The binder covers a largely hydrophobic stretch of helices, with adjoining strands and polar loops, on an ATP-binding protein from Bacteroidales. It is a 64-residue minibinder that meets this surface mainly through its first and third helices. All structures and effects on binding are computed predictions, not measurements.

Target sequence: MTEEMAYNYLLAACMAEVEYRHREFIYNDEVKSQLNQMAHWLTSNDSKFGVLLCGECGNGKSTMLKAFQQLLNHLEIPNPDDHSRYGIRIVDAKYIAQLCKDDYQKFLELAKTDMLGIDDLGTEPMEVLAYGNVYTPVIDLLTKRYDEQLFTFITTNLTPQKIREHYKDRIADRLNEMVEKIIYSNDSYRTI

Starting binder: MSPEERFRYRFRRRFLEELEELHDILYGLNQLLDIYGDGFQGELDDYFRERPYSRERFYRVRRQ

Predicted starting complex, target first:
Amino acid sequence: MTEEMAYNYLLAACMAEVEYRHREFIYNDEVKSQLNQMAHWLTSNDSKFGVLLCGECGNGKSTMLKAFQQLLNHLEIPNPDDHSRYGIRIVDAKYIAQLCKDDYQKFLELAKTDMLGIDDLGTEPMEVLAYGNVYTPVIDLLTKRYDEQLFTFITTNLTPQKIREHYKDRIADRLNEMVEKIIYSNDSYRTI
Amino acid sequence: MSPEERFRYRFRRRFLEELEELHDILYGLNQLLDIYGDGFQGELDDYFRERPYSRERFYRVRRQ
Repeated sequence: MTEEMAYNYLLAACMAEVEYRHREFIYNDEVKSQLNQMAHWLTSNDSKFGVLLCGECGNGKSTMLKAFQQLLNHLEIPNPDDHSRYGIRIVDAKYIAQLCKDDYQKFLELAKTDMLGIDDLGTEPMEVLAYGNVYTPVIDLLTKRYDEQLFTFITTNLTPQKIREHYKDRIADRLNEMVEKIIYSNDSYRTI
Repeated sequence: MSPEERFRYRFRRRFLEELEELHDILYGLNQLLDIYGDGFQGELDDYFRERPYSRERFYRVRRQ
């Protein structure tokens, strides 16, 4: 599989996802750059075991995550460890924090999910009070996934600098080891 | 098998292999459409009914 072939299938997946939402797909230089980086990550021999789509500006991070999920689902790849198929479970970062409060056992199960997509990292409360304790659910989940090297695909409106400020050096360094950063940086700053 | 080898060997390699197989299927469908024309369109529409990204890839290639 060449990088160009991977690019074209990722593009088709994005177009299909946008069409499913009844929206117009806009194919500009920013989208081409993001598809190139995704295709490179997917076909690189040294690829990390996940992706982080980050940046204060740039539409389409969640679309890329969902497009990749649907492409994977379409391929129906058997998981050799059980009788299921490879698939990405996508949750909002807020849901992770809420689940920790509502059902700690299910939170632990979520943290061990084989392939997890986390949408909108940075929108969750850092701490929650549950079971007579203070927890840091997203930090705890990311630490577990780092320790076990589990596939994690993340979207965030935070820049890499703001991720480090928000989650501190230890978590930011772990993310750098886990995931390939693809920066949705553009001229999204209005001149105003 | 290390976790890193699990990702690269079990998932990524399998993903790329299955994607390449899909490419070969779409190439074959393209040849059948060239041979049979409108007589094959019904089967092609049926195949794409639940495969919208394959449909977009297929027709993008044909438009070139």

Each trial makes one substitution in the reference, the best binder so far, which at first is the starting design.

With R to K at position 60 in place, predicted binding is about the same as for the reference. This third-helix side chain moves from target L11 to target M15 and keeps its positive charge. R60 stays.

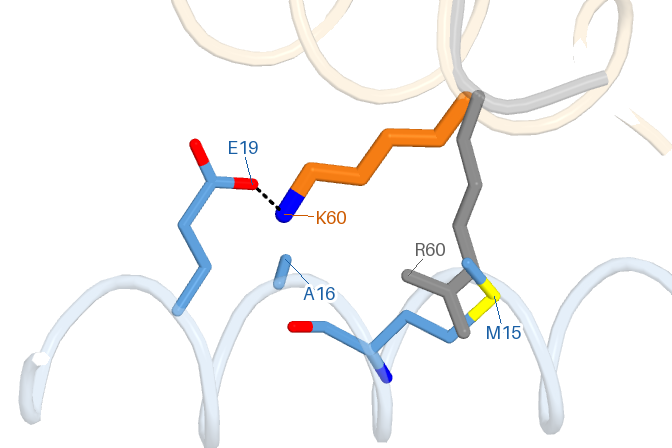
R to K at position 60, with the old side chain gray, the new one orange, and target M15, A16 and E19 blue. Throughout, dashed lines are the polar contacts of just the one model drawn; some don't hold up in repeat predictions, and the text doesn't count them.

Judged against the reference, F to S at position 15 weakens predicted binding. From the first helix, F15 nestles among target L42, F68, L71, L72, L75 and I77. The variant cannot be placed reliably, plausibly because small, polar serine leaves that hydrophobic patch uncovered.

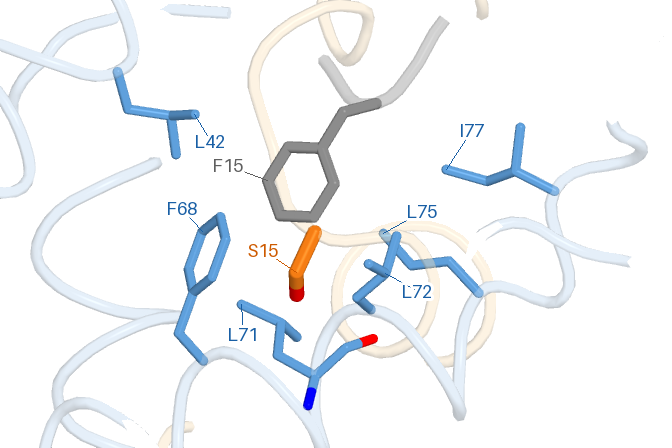
F to S at position 15, overlaid on the earlier pose beside target L42, F68, L72 and L75.

R to D at position 8 likely favors complex formation. R8 hydrogen-bonds to the backbone of target N45, D46 and S47, whereas D8 lies against target F49. Binder R6 takes over the bond to S47, and binder F7 moves from target K48 and F49 to Y86 and D114. The benefit may come from this rearrangement or from the reversed charge. D8 is carried forward.

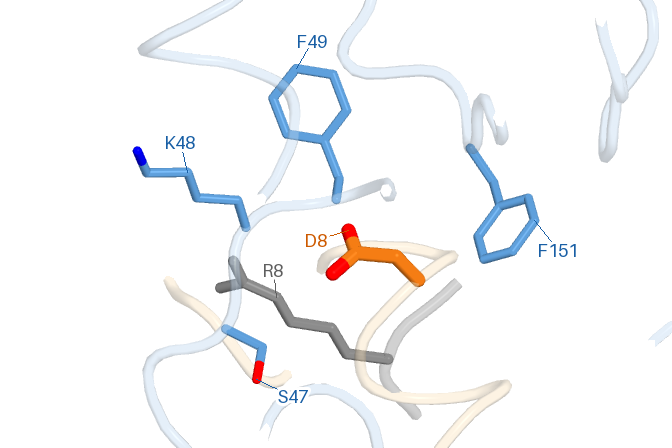
R to D at position 8, near target S47, K48, F49 and F151.

Assessed next is L to F at position 26; the variant is predicted to bind about as strongly as the reference. Either side chain rests on target Y9, so the ring finds no new partner. L26 stays.

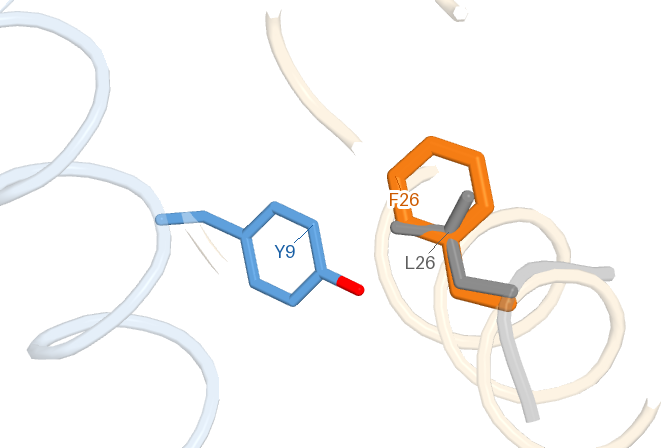
L to F at position 26, beside target Y9.

Once L to S at position 19 is made, the binder is expected to hold the target far more loosely. L19 sits among target M1, Y9, L71 and L75, while the variant has no dependable bound position. Serine presumably offers too little nonpolar surface to span these residues.

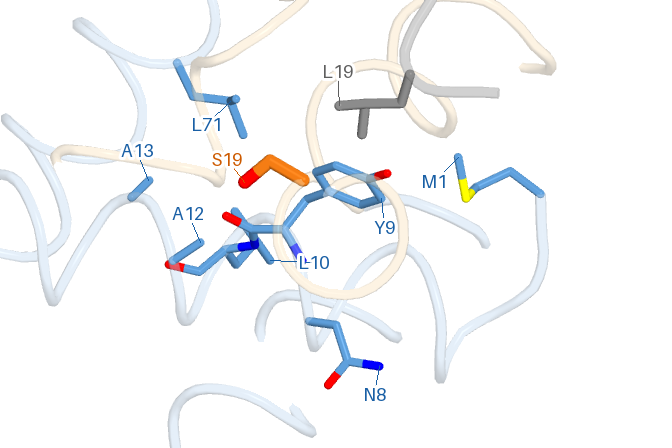
L to S at position 19, overlaid on the earlier pose near target M1, Y9 and L71.

With F to I at position 11 in place, modelled binding is much weaker. F11 reaches target F68, L72, Y86, M115 and F151. Isoleucine keeps Y86 and M115 and adds target I77 but loses the rest, suggesting that a short, branched chain cannot stand in for the ring. The salt bridge from binder R10 to target D81 also disappears.

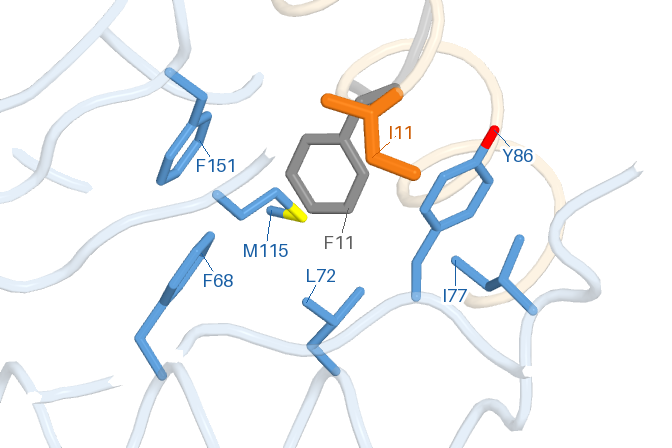
F to I at position 11, among target F68, L72, I77, Y86, M115 and F151.

Judged against the reference, H to Y at position 23 greatly diminishes predicted binding. H23 touches target M5 and hydrogen-bonds to target Y9. The larger tyrosine may be unable to reproduce that geometry, though the variant's placement is too uncertain to tell.

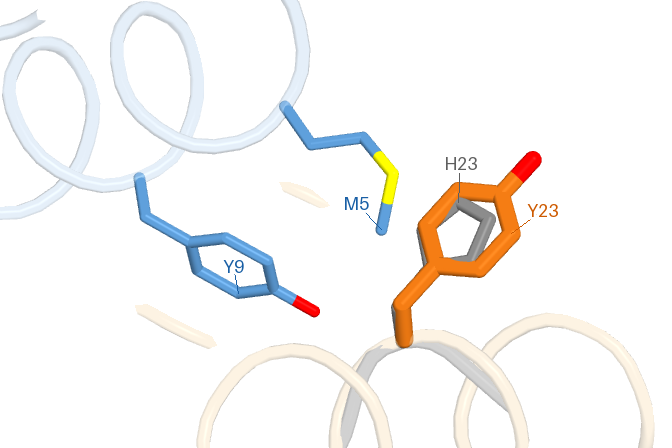
H to Y at position 23, beside target M5 and Y9.

D to A at position 8 likely disfavors complex formation, and by a wide margin. Both residues touch target F49, so the direct contact does not explain the drop. Binder R10 loses its salt bridge to target D81, and binder R12 its hydrogen bond to the backbone of target L42. Perhaps the carboxylate helps organize this arginine-rich stretch of helix.

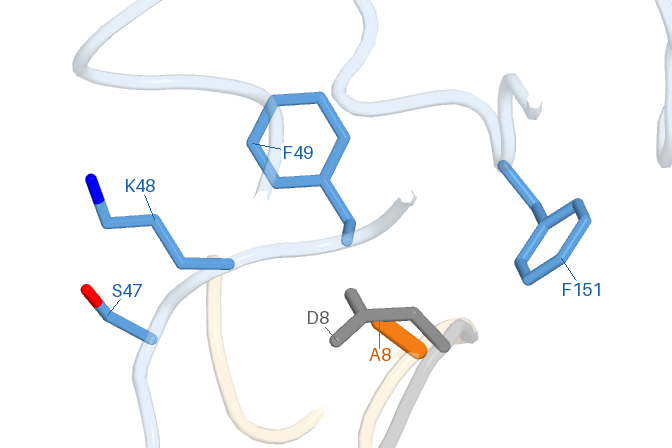
D to A at position 8, near target S47, K48, F49 and F151.

When F to M at position 11 is assessed, the variant is predicted to bind less strongly than the reference. Methionine retains target Y86, M115 and F151 but misses F68 and L72. Its longer reach may be why it costs less than isoleucine, while the ring appears to fill the site best.

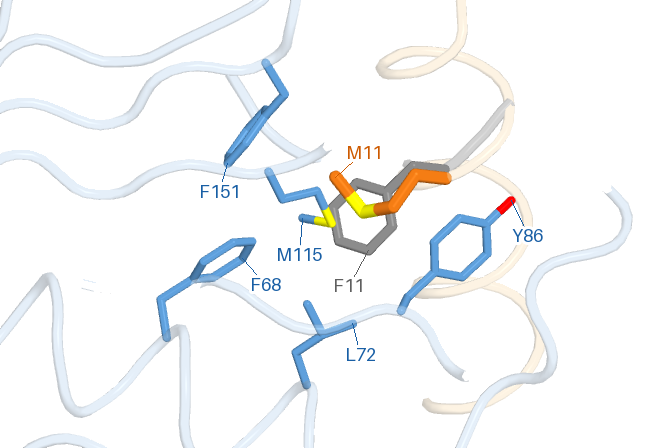
F to M at position 11, among target F68, L72, Y86, M115 and F151.

Once R to F at position 62 is made, the binder is expected to hold the target more tightly. R62 has no lasting contact, and F62 only grazes target Y9, too little to explain the gain. The binder also shifts: its P3 meets target F49 and Q149, its E4 meets target D46, and its F7 leaves target Y86 and D114. F62 joins D8 in the reference.

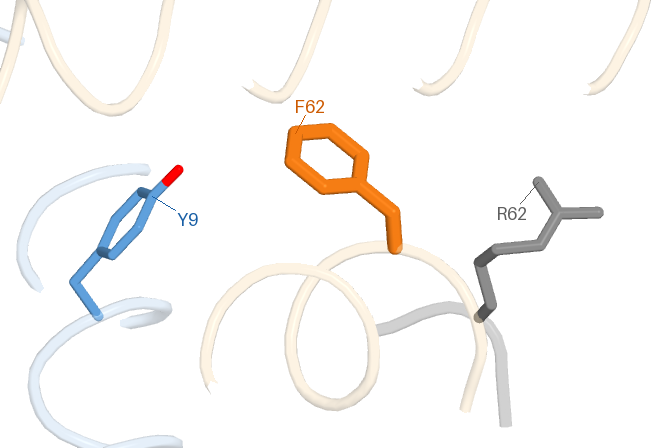
R to F at position 62, with target Y9.

With F to M at position 7 in place, computed binding is much weaker. In the reference, F7 lies against target W41, K48, F49 and F151, whereas methionine settles by target D114 and M115. A flexible chain seems a poor replacement for a flat ring among these aromatic neighbors.

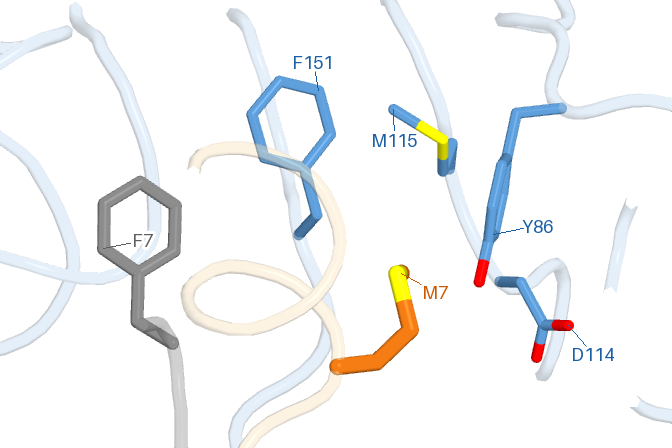
F to M at position 7, near target Y86, D114, M115 and F151.

Judged against the reference, L to E at position 22 sharply reduces predicted binding. L22 leans on target L75, and no trustworthy complex emerges with glutamate. Setting a charge against that nonpolar surface is probably costly.

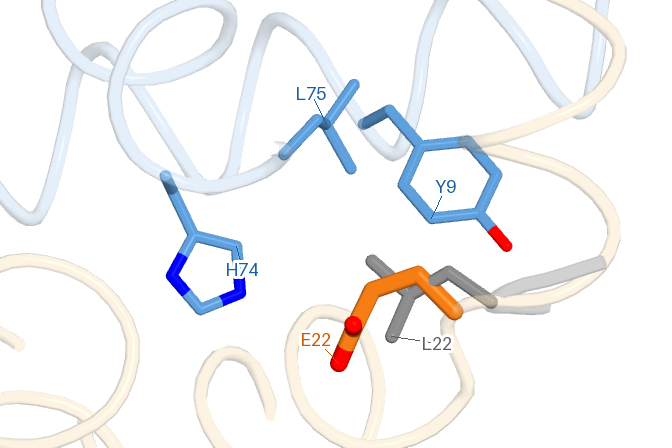
L to E at position 22, near target Y9, H74 and L75.

E to H at position 4 likely disfavors complex formation. E4, in the binder's opening loop, lies along target D46 and S47, while histidine merely brushes target Q149. Binder P3 also loses target F49, and binder R6 its hydrogen bond to Q149, which suggests that the whole loop sits less well.

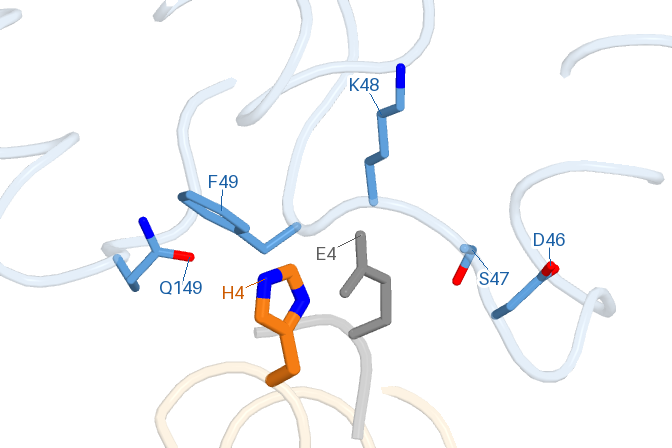
E to H at position 4, near target D46, S47 and Q149.

For F to N at position 7, the variant is predicted to bind far less strongly than the reference. The ring's contacts with target W41, K48, F49 and F151 give way to a glancing touch on target D114. As with methionine, the loss of a broad aromatic face is the probable cause.

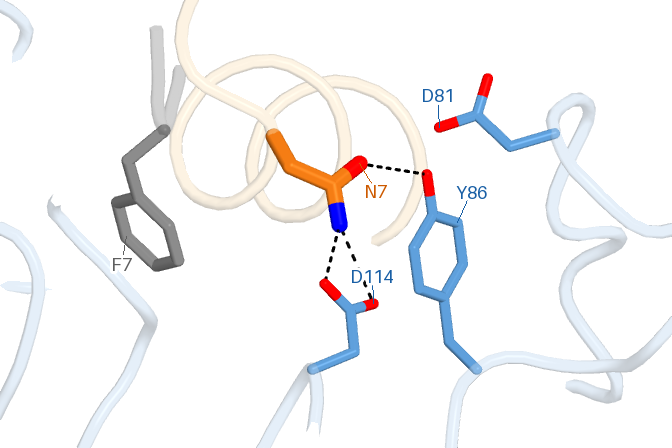
F to N at position 7, near target D81, Y86 and D114.

Once L to Y at position 19 is made, the binder is expected to hold the target far more loosely. Leucine fits between target M1, Y9 and L75, but the tyrosine variant finds no convincing position. Its bulk and hydroxyl may be hard to accommodate there.

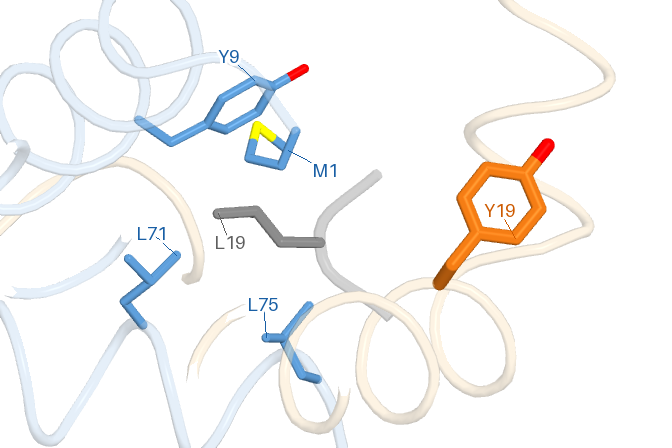
L to Y at position 19, overlaid on the earlier pose beside target M1, Y9, L71 and L75.

With R to L at position 57 in place, predicted binding is much stronger than for the reference. R57 lies across target Y9, A12 and A13. Leucine keeps Y9 and A12, and plausibly suits them because it covers a nonpolar patch without burying a charge. Binder R6 regains the backbone of target S47, and binder F7 picks up target Y86 and M115. L57 is carried forward.

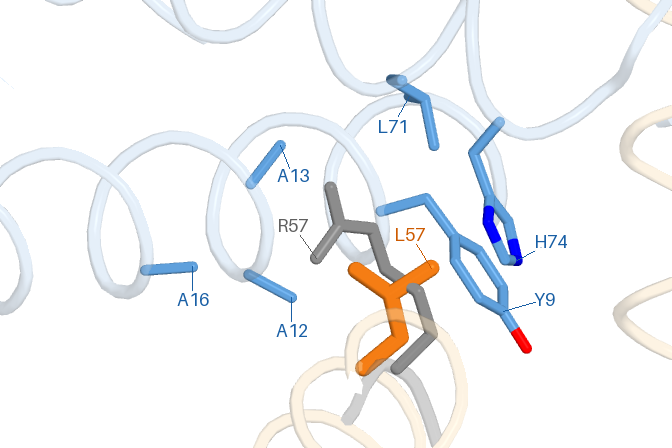
R to L at position 57, near target Y9, A12, A13 and L71.

Judged against this reference, which now contains L57, L to Y at position 19 diminishes predicted binding. Tyrosine keeps leucine's contacts with target M1, Y9, L71 and L75 and adds a hydrogen bond to the L71 backbone. However, binder F15 loses target I77 and binder L22 loses target L75, as if the larger ring displaces its neighbors. The penalty is milder than before, but L19 stays.

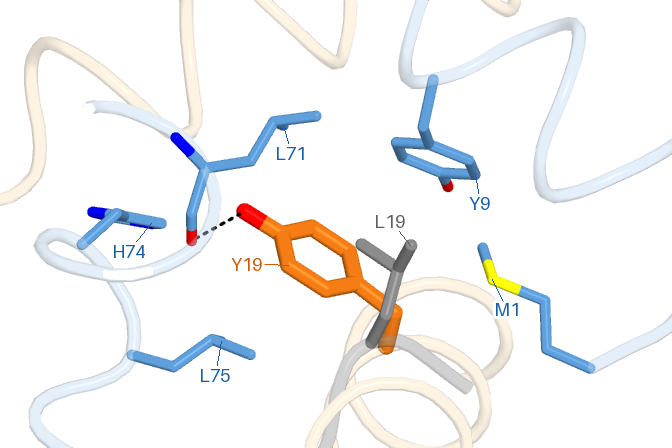
L to Y at position 19, among target M1, Y9, L71, H74 and L75.

The best design overall combines R to D at position 8, R to L at position 57 and R to F at position 62. It is predicted to bind far better than the start, with a confidently modelled interface.

Final binder: MSPEERFDYRFRRRFLEELEELHDILYGLNQLLDIYGDGFQGELDDYFRERPYSRELFYRVFRQ

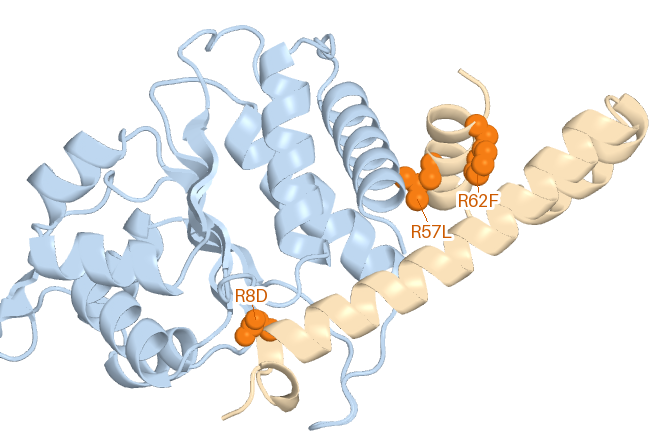
The final complex, with the target pale blue, the binder pale orange, and side chains that differ from the start as orange spheres.

Against this target, the predictions favor a first helix with a closely fitted hydrophobic face. On the binder, that means phenylalanine at position 7 for the surface around target F151, and at positions 11 and 15 for the patch around target F68 and L72. Leucines at positions 19 and 22 cover target L75, and histidine at position 23 hydrogen-bonds to target Y9. At position 8, aspartate is preferred to arginine or alanine, and at position 4, glutamate to histidine.

On the binder's third helix, the predictions favor leucine over arginine at position 57, against target Y9 and A12, and phenylalanine at position 62, for less clear reasons. Binder positions 26 and 60 tolerate the conservative substitutions tried. The changes to avoid are polar or charged residues on the hydrophobic face, loss of the rings at positions 7 and 11 even to other nonpolar side chains, and tyrosine at position 19 or 23.